# A nanobody against a putative pterin-4-alpha-carbinolamine dehydratase

A glutamine on one of the target's helices anchored this site: in the starting design, backbone from every binding loop of the nanobody hydrogen-bonded to it. The target was a putative pterin-4-alpha-carbinolamine dehydratase from an Elusimicrobiota bacterium. All structures and outcomes here were computed, and none was measured.

Target sequence: MESAQKELSELADLEFTPYHPGSPIPQDEGLSIILDQLGGGWSIDAKRRLVKEFRFKDFREALAFADRVGEFAESVHHHPEITVGWGFAKVSVWTHAIDGLCESDFVFAAKVDALE

Starting nanobody: EVQLQASGGGLVQAGGSLRLSCAASGRTLKNRVMAWFRQAPGKEREFVTAISYRGNSTSYTDSVKGRFTISRDNAKNTVYLEMNSLKPEDTAVYYCATPSRPLGLSVSDESGYAYWGQGTQVTVSS

The two are predicted to dock like this:
């Protein structure tokens, strides 16, 4: 049995708060710092989406993980794109209302790390 | 509770160097950005630099890029600001700060920082 050891960001301990007008929005100058605070291999793509690929032994494990992410997404009413293939699940999250990222997306990502 | 103590300020001639320290005490500050701000006489406090918890990412205001270097030693709960090629315009009280939450939304916006040191005076004479 493989032993897994995972250091989780303290962002995962924050309460998820949905975006609303007036919510703080990260500035470009601080994005690399915010990413480093999140950790876990997340990146920001050219469309300002927060993205990570999770690796698994096979399709079954990847799909099971995607189901856990989907249940979490429903519980907080915040929905990523999830791509599942053999041995991987890719999660892409952003805030549609601003076509970009806010604090809730980073909290979401940190909590997704806790589902792995 | 977090208490921050900035030190290392002083009087230096233009072109000189100083190293500031900011020691944190109280609760552990895991996953916290640390930042330096400064306030010159008669001016509003302004962002200088910030460093991520892991130290892999930094941000600097344009006027100090290439002259100031931020670093941290998490084993000592201390952040450093190495200031080189100092100018009279760098004269200010320098404050270190950290947010109450692990994630700061904008590292340059002082409203995101909950804990502030008392500051240390830096005076650069011409």
């Amino acid at each position: 049995m493989e032993s897994a050891q995972k250091e989780l960001s303290e962002l995962a301990d924050l309460e998820f708060t949905p975006y609303h007008p007036g919510s703080p929005i990260p500035q470009d100058e601080g994005l690399s710092i915010i990413l480093d605070q999140l950790g876990g291999g997340w990146s920001i793509d050219a469309k300002r989406r927060l993205v990570k690929e999770f690796r698994f032994k096979d399709f079954r494990e990847a799909l099971a993980f995607a189901d856990r992410v989907g249940e979490f997404a429903e519980s907080v009413h915040h929905h990523p794109e999830i791509t599942v293939g053999w041995g991987f699940a890719k999660v892409s999250v952003w805030t549609h209302a601003i076509d970009g990222l806010c604090e809730s997306d980073f909290v979401f990502a940190a909590k997704v790390d806790a589902l792995e | 509770e977090v208490q921050l103590q900035a030190s290392g300020g002083g009087l230096v001639q233009a072109g000189g160097s100083l190293r500031l320290s900011c020691a944190a005490s109280g609760r552990t500050l895991k996953n916290r950005v640390m930042a330096w701000f400064r306030q010159a006489p008669g001016k509003e406090r302004e962002f200088v630099t910030a460093i991520s918890y892991r130290g892999n990412s930094t941000s600097y205001t344009d006027s100090v890029k290439g002259r100031f270097t931020i670093s941290r030693d998490n084993a000592k709960n201390t952040v450093y600001l190495e200031m080189n090629s100092l100018k009279p315009e760098d004269t200010a009280v320098y404050y270190c700060a950290t947010p109450s939450r692990p994630l700061g939304l904008s590292v340059s916006d002082e409203s995101g920082y909950a804990y502030w040191g008392q500051g240390t005076q830096v005076t650069v004479s011409s």

Numbering runs sequentially along each chain and follows no antibody scheme. Residues belong to the nanobody unless marked as the target's.

The glutamine was target Q37. The nanobody's CDR1 reached target E10, CDR2 lay against target S32, I33 and D36, and CDR3 spread over nonpolar residues including target L11, L14, P24 and I34. Each trial was compared with the parent, the best design up to that point.

## The CDR1 edge and CDR3

Trial 1 combined N31->R and R101->W. N31 had rested on target E10 and bonded through its backbone to target Q37, while R101 had touched target L14 and formed a salt bridge with target E103. The variant was predicted to bind worse than the parent and was dropped. It had no reliable pose, so neither replacement could be singled out.

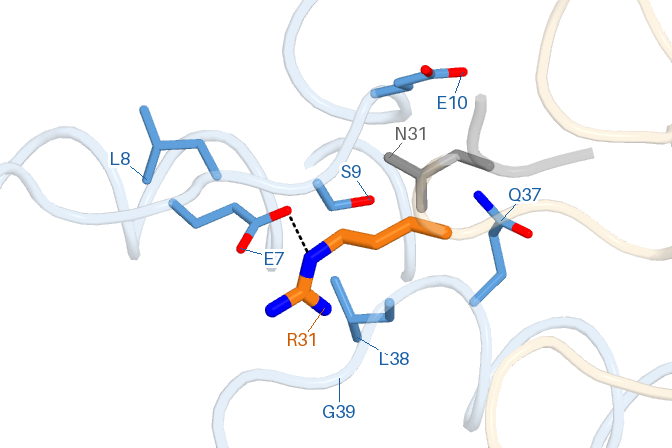
N31->R near target E10 and Q37, with the old side chain gray, the new one orange and target residues blue. In every panel, a dashed line is a polar contact in that particular model; the text counts only contacts that most of the models share.

Trial 2 made S108->G, at a CDR3 serine that grazed target E29. Predicted binding was essentially unchanged, and the parent stayed. Glycine made no lasting contact, suggesting that the serine had contributed little.

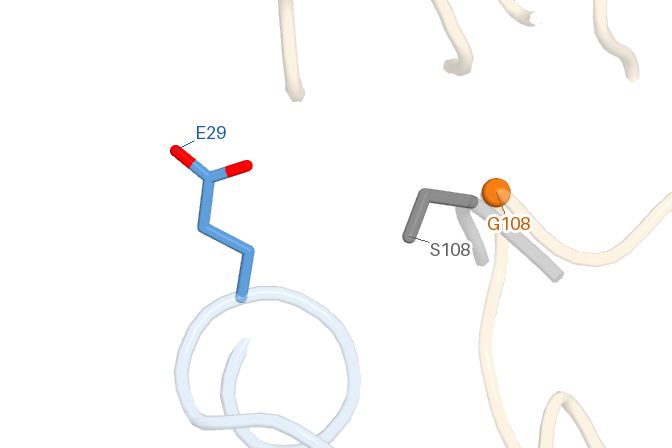
S108->G beside target E29.

Trial 3 made L105->A, shortening a side chain that lay against target P24 and E103. The predicted change in binding was a decrease, and leucine was retained. No dependable pose emerged, but alanine was probably too small to cover this patch.

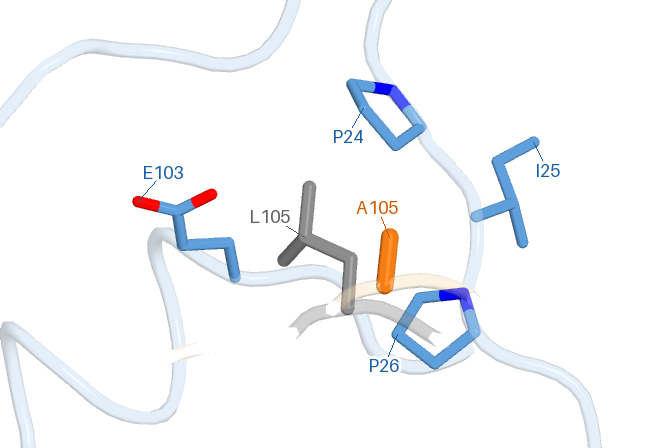
L105->A with target P24, I25, P26 and E103.

## CDR3 along the target's helix

Trial 4 made G104->L, where glycine had only brushed target I34. The binder ended up with far better predicted binding and became the parent. The backbone of L104 now hydrogen-bonded to target Q37, while that of P102 ceased to. R54 gained a salt bridge with target D36 and L105 reached target P26, although N31 and N56 each lost a contact. Since the new bond at 104 came from the backbone, leucine may have acted by shaping the loop, which glycine leaves flexible.

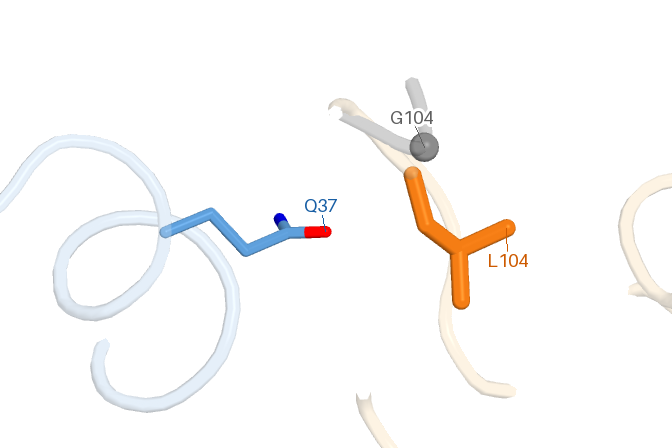
G104->L beside target Q37.

Trial 5 paired S100->N, at a position without steady target contact, with L104->G, at the residue bonded to target Q37. The computed outcome was strongly negative for binding, and the pair was discarded. N100 made no steady contact either, while the bond from 104 and the R54 salt bridge disappeared. This agreed with trial 4, though a cost from N100 could not be excluded.

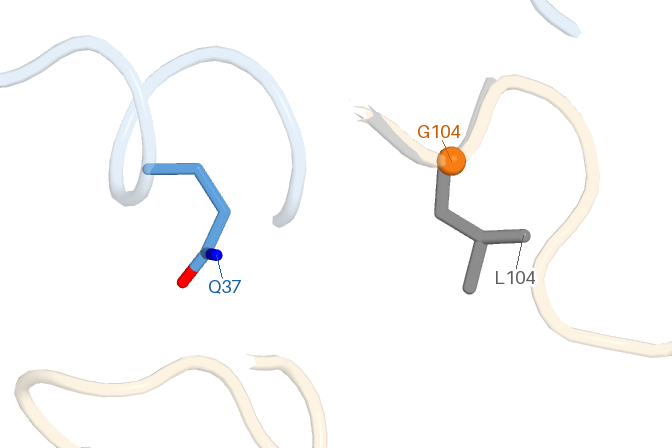
L104->G beside target Q37.

Trial 6 combined L104->N with V107->T, changing the residue bonded to target Q37 and a valine resting on target I33. With these replacements, predicted binding weakened, and the parent stood. N104 lost the backbone bond, and T107 only skimmed target G30 and I33. Both swaps put polar groups near the helix's isoleucines, so either could have been responsible.

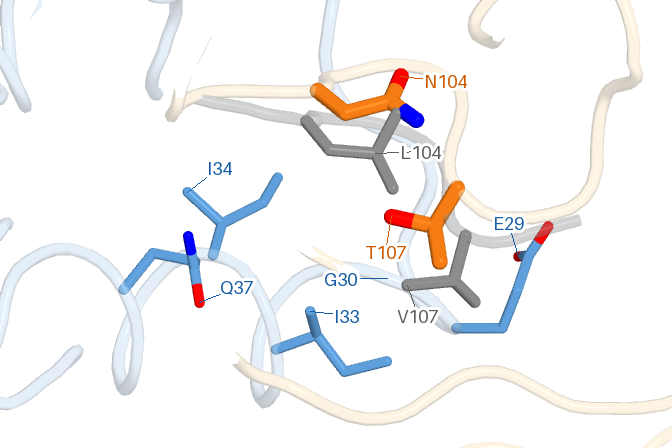
V107->T and L104->N with target G30, I33, I34 and Q37.

Trial 7 introduced L104->F and L105->F. Beside L104 and its bond to target Q37, L105 had covered target P24, I25, P26, E103 and F106 and shared a backbone hydrogen bond with target Q27. The variant looked like a far worse binder in the prediction and was set aside. Both backbone bonds were lost, and F105 shifted onto target P26, I34, C102 and E103. Adjacent aromatic rings may have been too bulky for the loop's earlier fit.

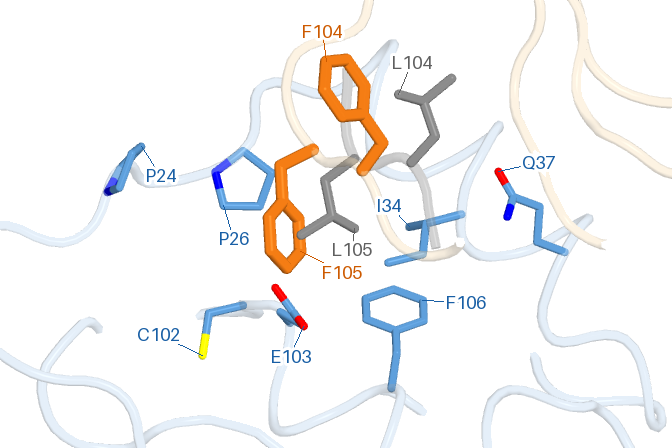
L105->F and L104->F with target P24, P26, I34, Q37 and F106.

Trial 8 paired L105->F, in that same patch, with P102->I, at a proline lying on target E10, L11 and L14. When these entered the parent, predicted binding was greatly weakened, and neither was kept. F105 preserved most of leucine's contacts but missed target F106, and I102 missed target L14. Losing proline's rigidity may have mattered, as may the ring at 105; the trial did not separate them.

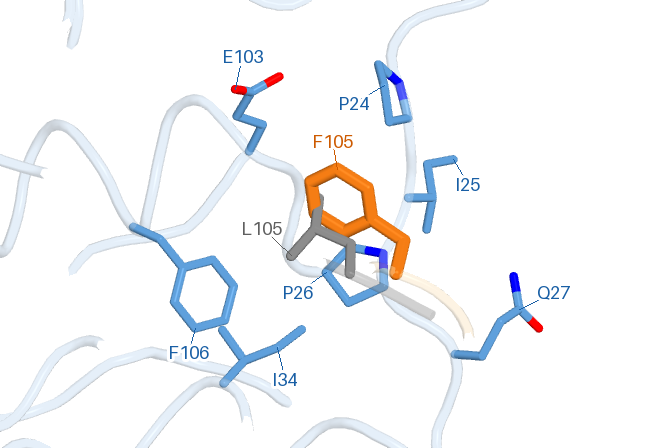
L105->F with target P24, I25, P26, Q27 and F106.

Trial 9 combined L105->I, again in the patch around target P24 and F106, with S108->L, whose serine hydrogen-bonded to target E29 in this parent. The predicted change in binding was an increase, giving a new parent. I105 gave up the bond to target Q27 but kept the packing and added target I34. L108 lay against target Q27 and E29, and S59 gained a bond to the backbone of target E29. Broader nonpolar packing was a plausible reason, though the credit belonged to the pair.

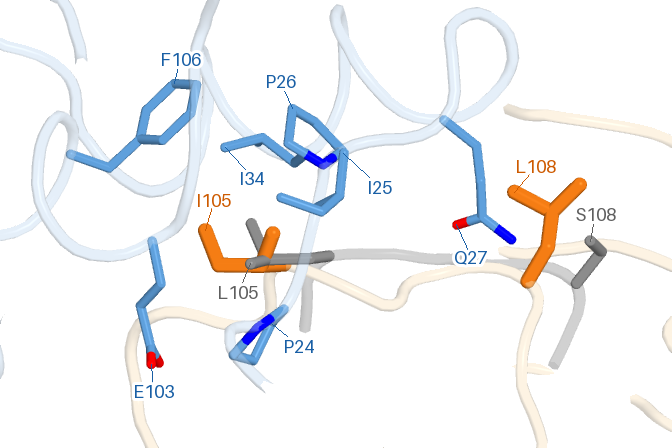
L105->I and S108->L with target P24, P26, Q27, I34 and F106.

## CDR2 and the flanks of CDR3

Trial 10 made R54->Y, replacing an arginine that formed a salt bridge with target D36 and bonded to its backbone. The binder was expected to bind about as well as before, so R54 remained. Tyrosine rested on target S3, while S57 picked up hydrogen bonds to target D36. These may have compensated, and the salt bridge appeared dispensable.

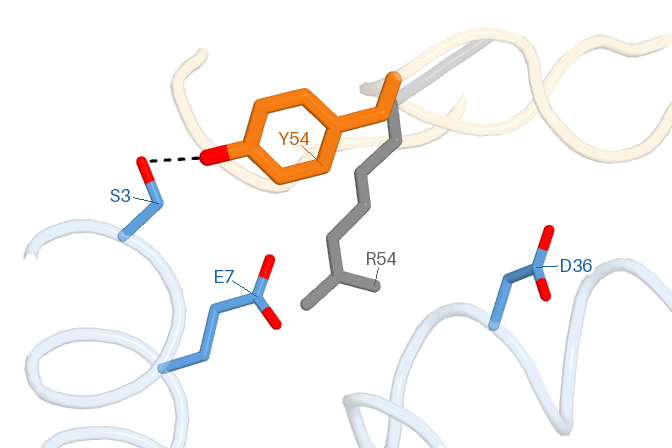
R54->Y with target S3, E7 and D36.

Trial 11 made L108->I, where leucine lay on target Q27 and E29. The computed outcome was negative for binding, and leucine stayed. Isoleucine kept only target Q27, and I105 lost target I34. Branching next to the backbone probably fitted this spot less well than leucine's more distant branch.

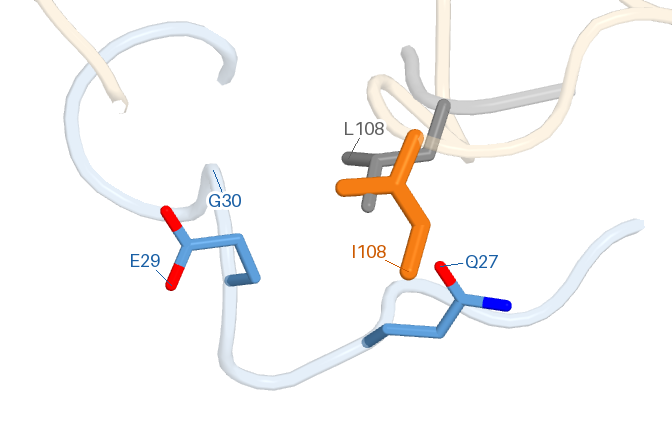
L108->I with target Q27, E29 and G30.

Trial 12 combined S59->D and S106->L. S59 had bonded to the backbone of target E29, and S106 had lightly touched target P24 and Q27. With this pair, predicted binding weakened sharply, and the parent was kept. No trustworthy pose was found, so any cause was conjecture: aspartate could have been repelled by target E29, or leucine could have crowded the loop.

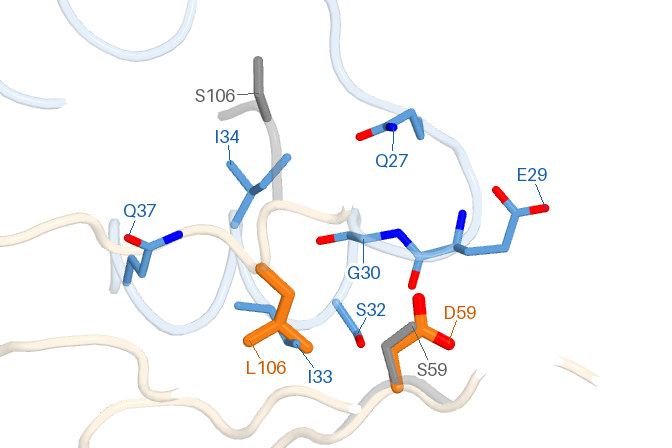
S59->D and S106->L near target Q27 and E29, with the variant laid onto the earlier design's pose.

Trial 13 made G55->D, at a CDR2 glycine with no steady target contact. The variant looked like a better binder in the prediction and became the parent. The backbones of Y53, R54 and D55 all gained hydrogen bonds to target D36, even though the new aspartate brought a like charge close to it. Aspartate may have favored a turn that pointed backbone amides at the target's carboxylate, outweighing the repulsion.

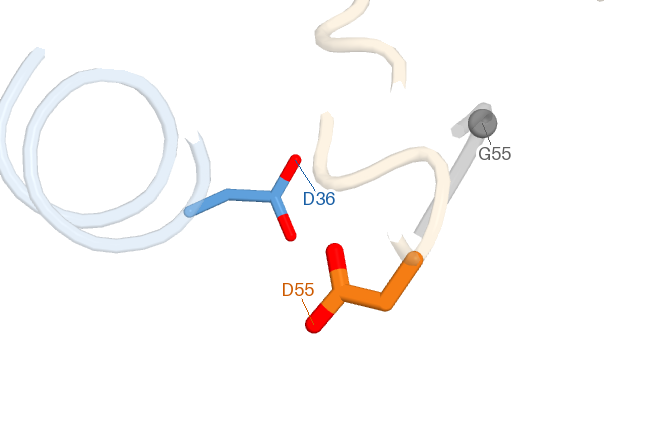
G55->D beside target D36, with the old binder laid onto the new pose.

Trial 14 paired S100->A with D109->S. S100 had no steady contact, and D109 just reached target Q27. When both were introduced, predicted binding was essentially unchanged, and they were not carried forward. Neither new residue held a contact, consistent with peripheral positions.

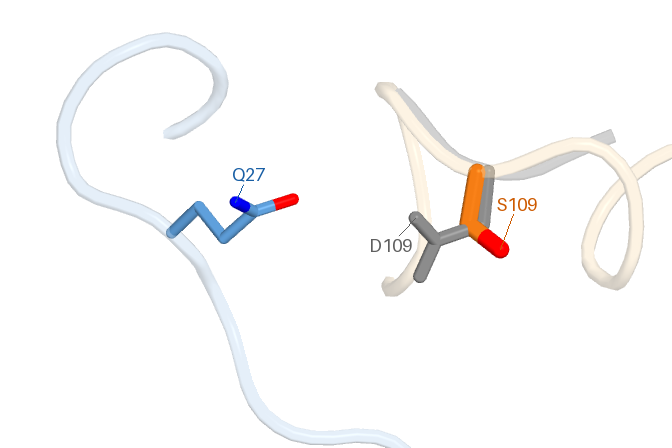
D109->S beside target Q27.

Trial 15 combined Y53->W and R101->T. Y53 had rested on target Q37 and bonded through its backbone to target D36, while R101 formed its salt bridge with target E103. The predicted change in binding was an increase, and the variant became the parent. W53 kept tyrosine's contacts, whereas T101 lost the salt bridge and only grazed target L14. The contacts did not explain the gain, and neither replacement was tested alone.

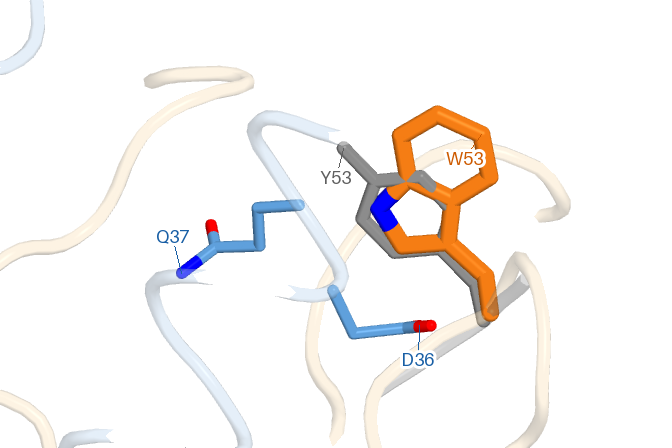
Y53->W with target D36 and Q37.

Trial 16 made V107->K, at a valine packed against target G30, I33 and I34. The binder ended up with far worse predicted binding, and valine was retained. The pose was uncertain, but a long, charged side chain was probably ill suited to this close, nonpolar contact.

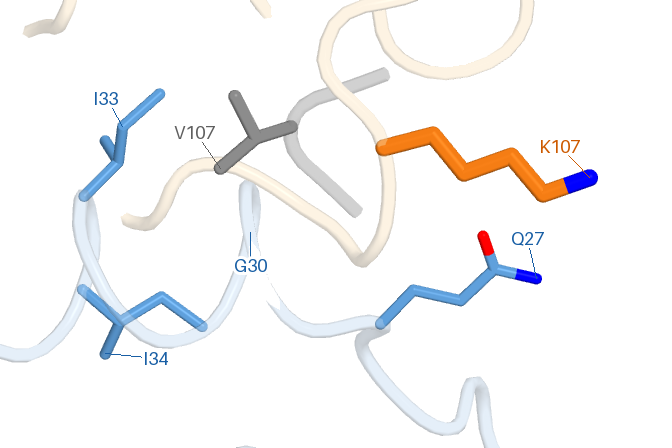
V107->K with target Q27, G30, I33 and I34.

## What the target wants from a binder

The best design came from trial 15 and was predicted to bind far better than the start, with a confidently modelled interface. It carried Y53->W, G55->D, R101->T, G104->L, L105->I and S108->L.

Final nanobody: EVQLQASGGGLVQAGGSLRLSCAASGRTLKNRVMAWFRQAPGKEREFVTAISWRDNSTSYTDSVKGRFTISRDNAKNTVYLEMNSLKPEDTAVYYCATPSTPLLISVLDESGYAYWGQGTQVTVSS

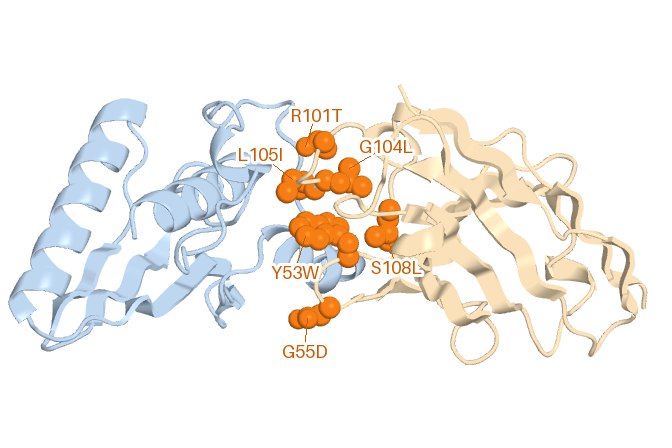
The final complex, with the target pale blue, the nanobody pale orange and side chains that differ from the start shown as orange spheres.

The predictions favored a largely aliphatic CDR3. P102 and L103 covered the region around target L14, I105 filled the patch from target P24 to F106, V107 sat on target I33 and I34, and L108 lay on target E29. Leucine at 104, with its backbone bonded to target Q37, gave the largest gain from a single replacement.

In CDR2, the predictions favored backbone hydrogen bonds from positions 53 to 55 to target D36, with aspartate at 55 and an aromatic residue at 53 against target Q37. Salt bridges from 54 and 101 appeared expendable, although R32 kept its bridge to target E10.

The predictions argued against glycine at 104, alanine at 105, lysine at 107 and isoleucine at 108. Phenylalanine at 104 or 105, asparagine at 104, isoleucine at 102, threonine at 107, aspartate at 59 and leucine at 106 also warranted caution, though each was seen only alongside another replacement.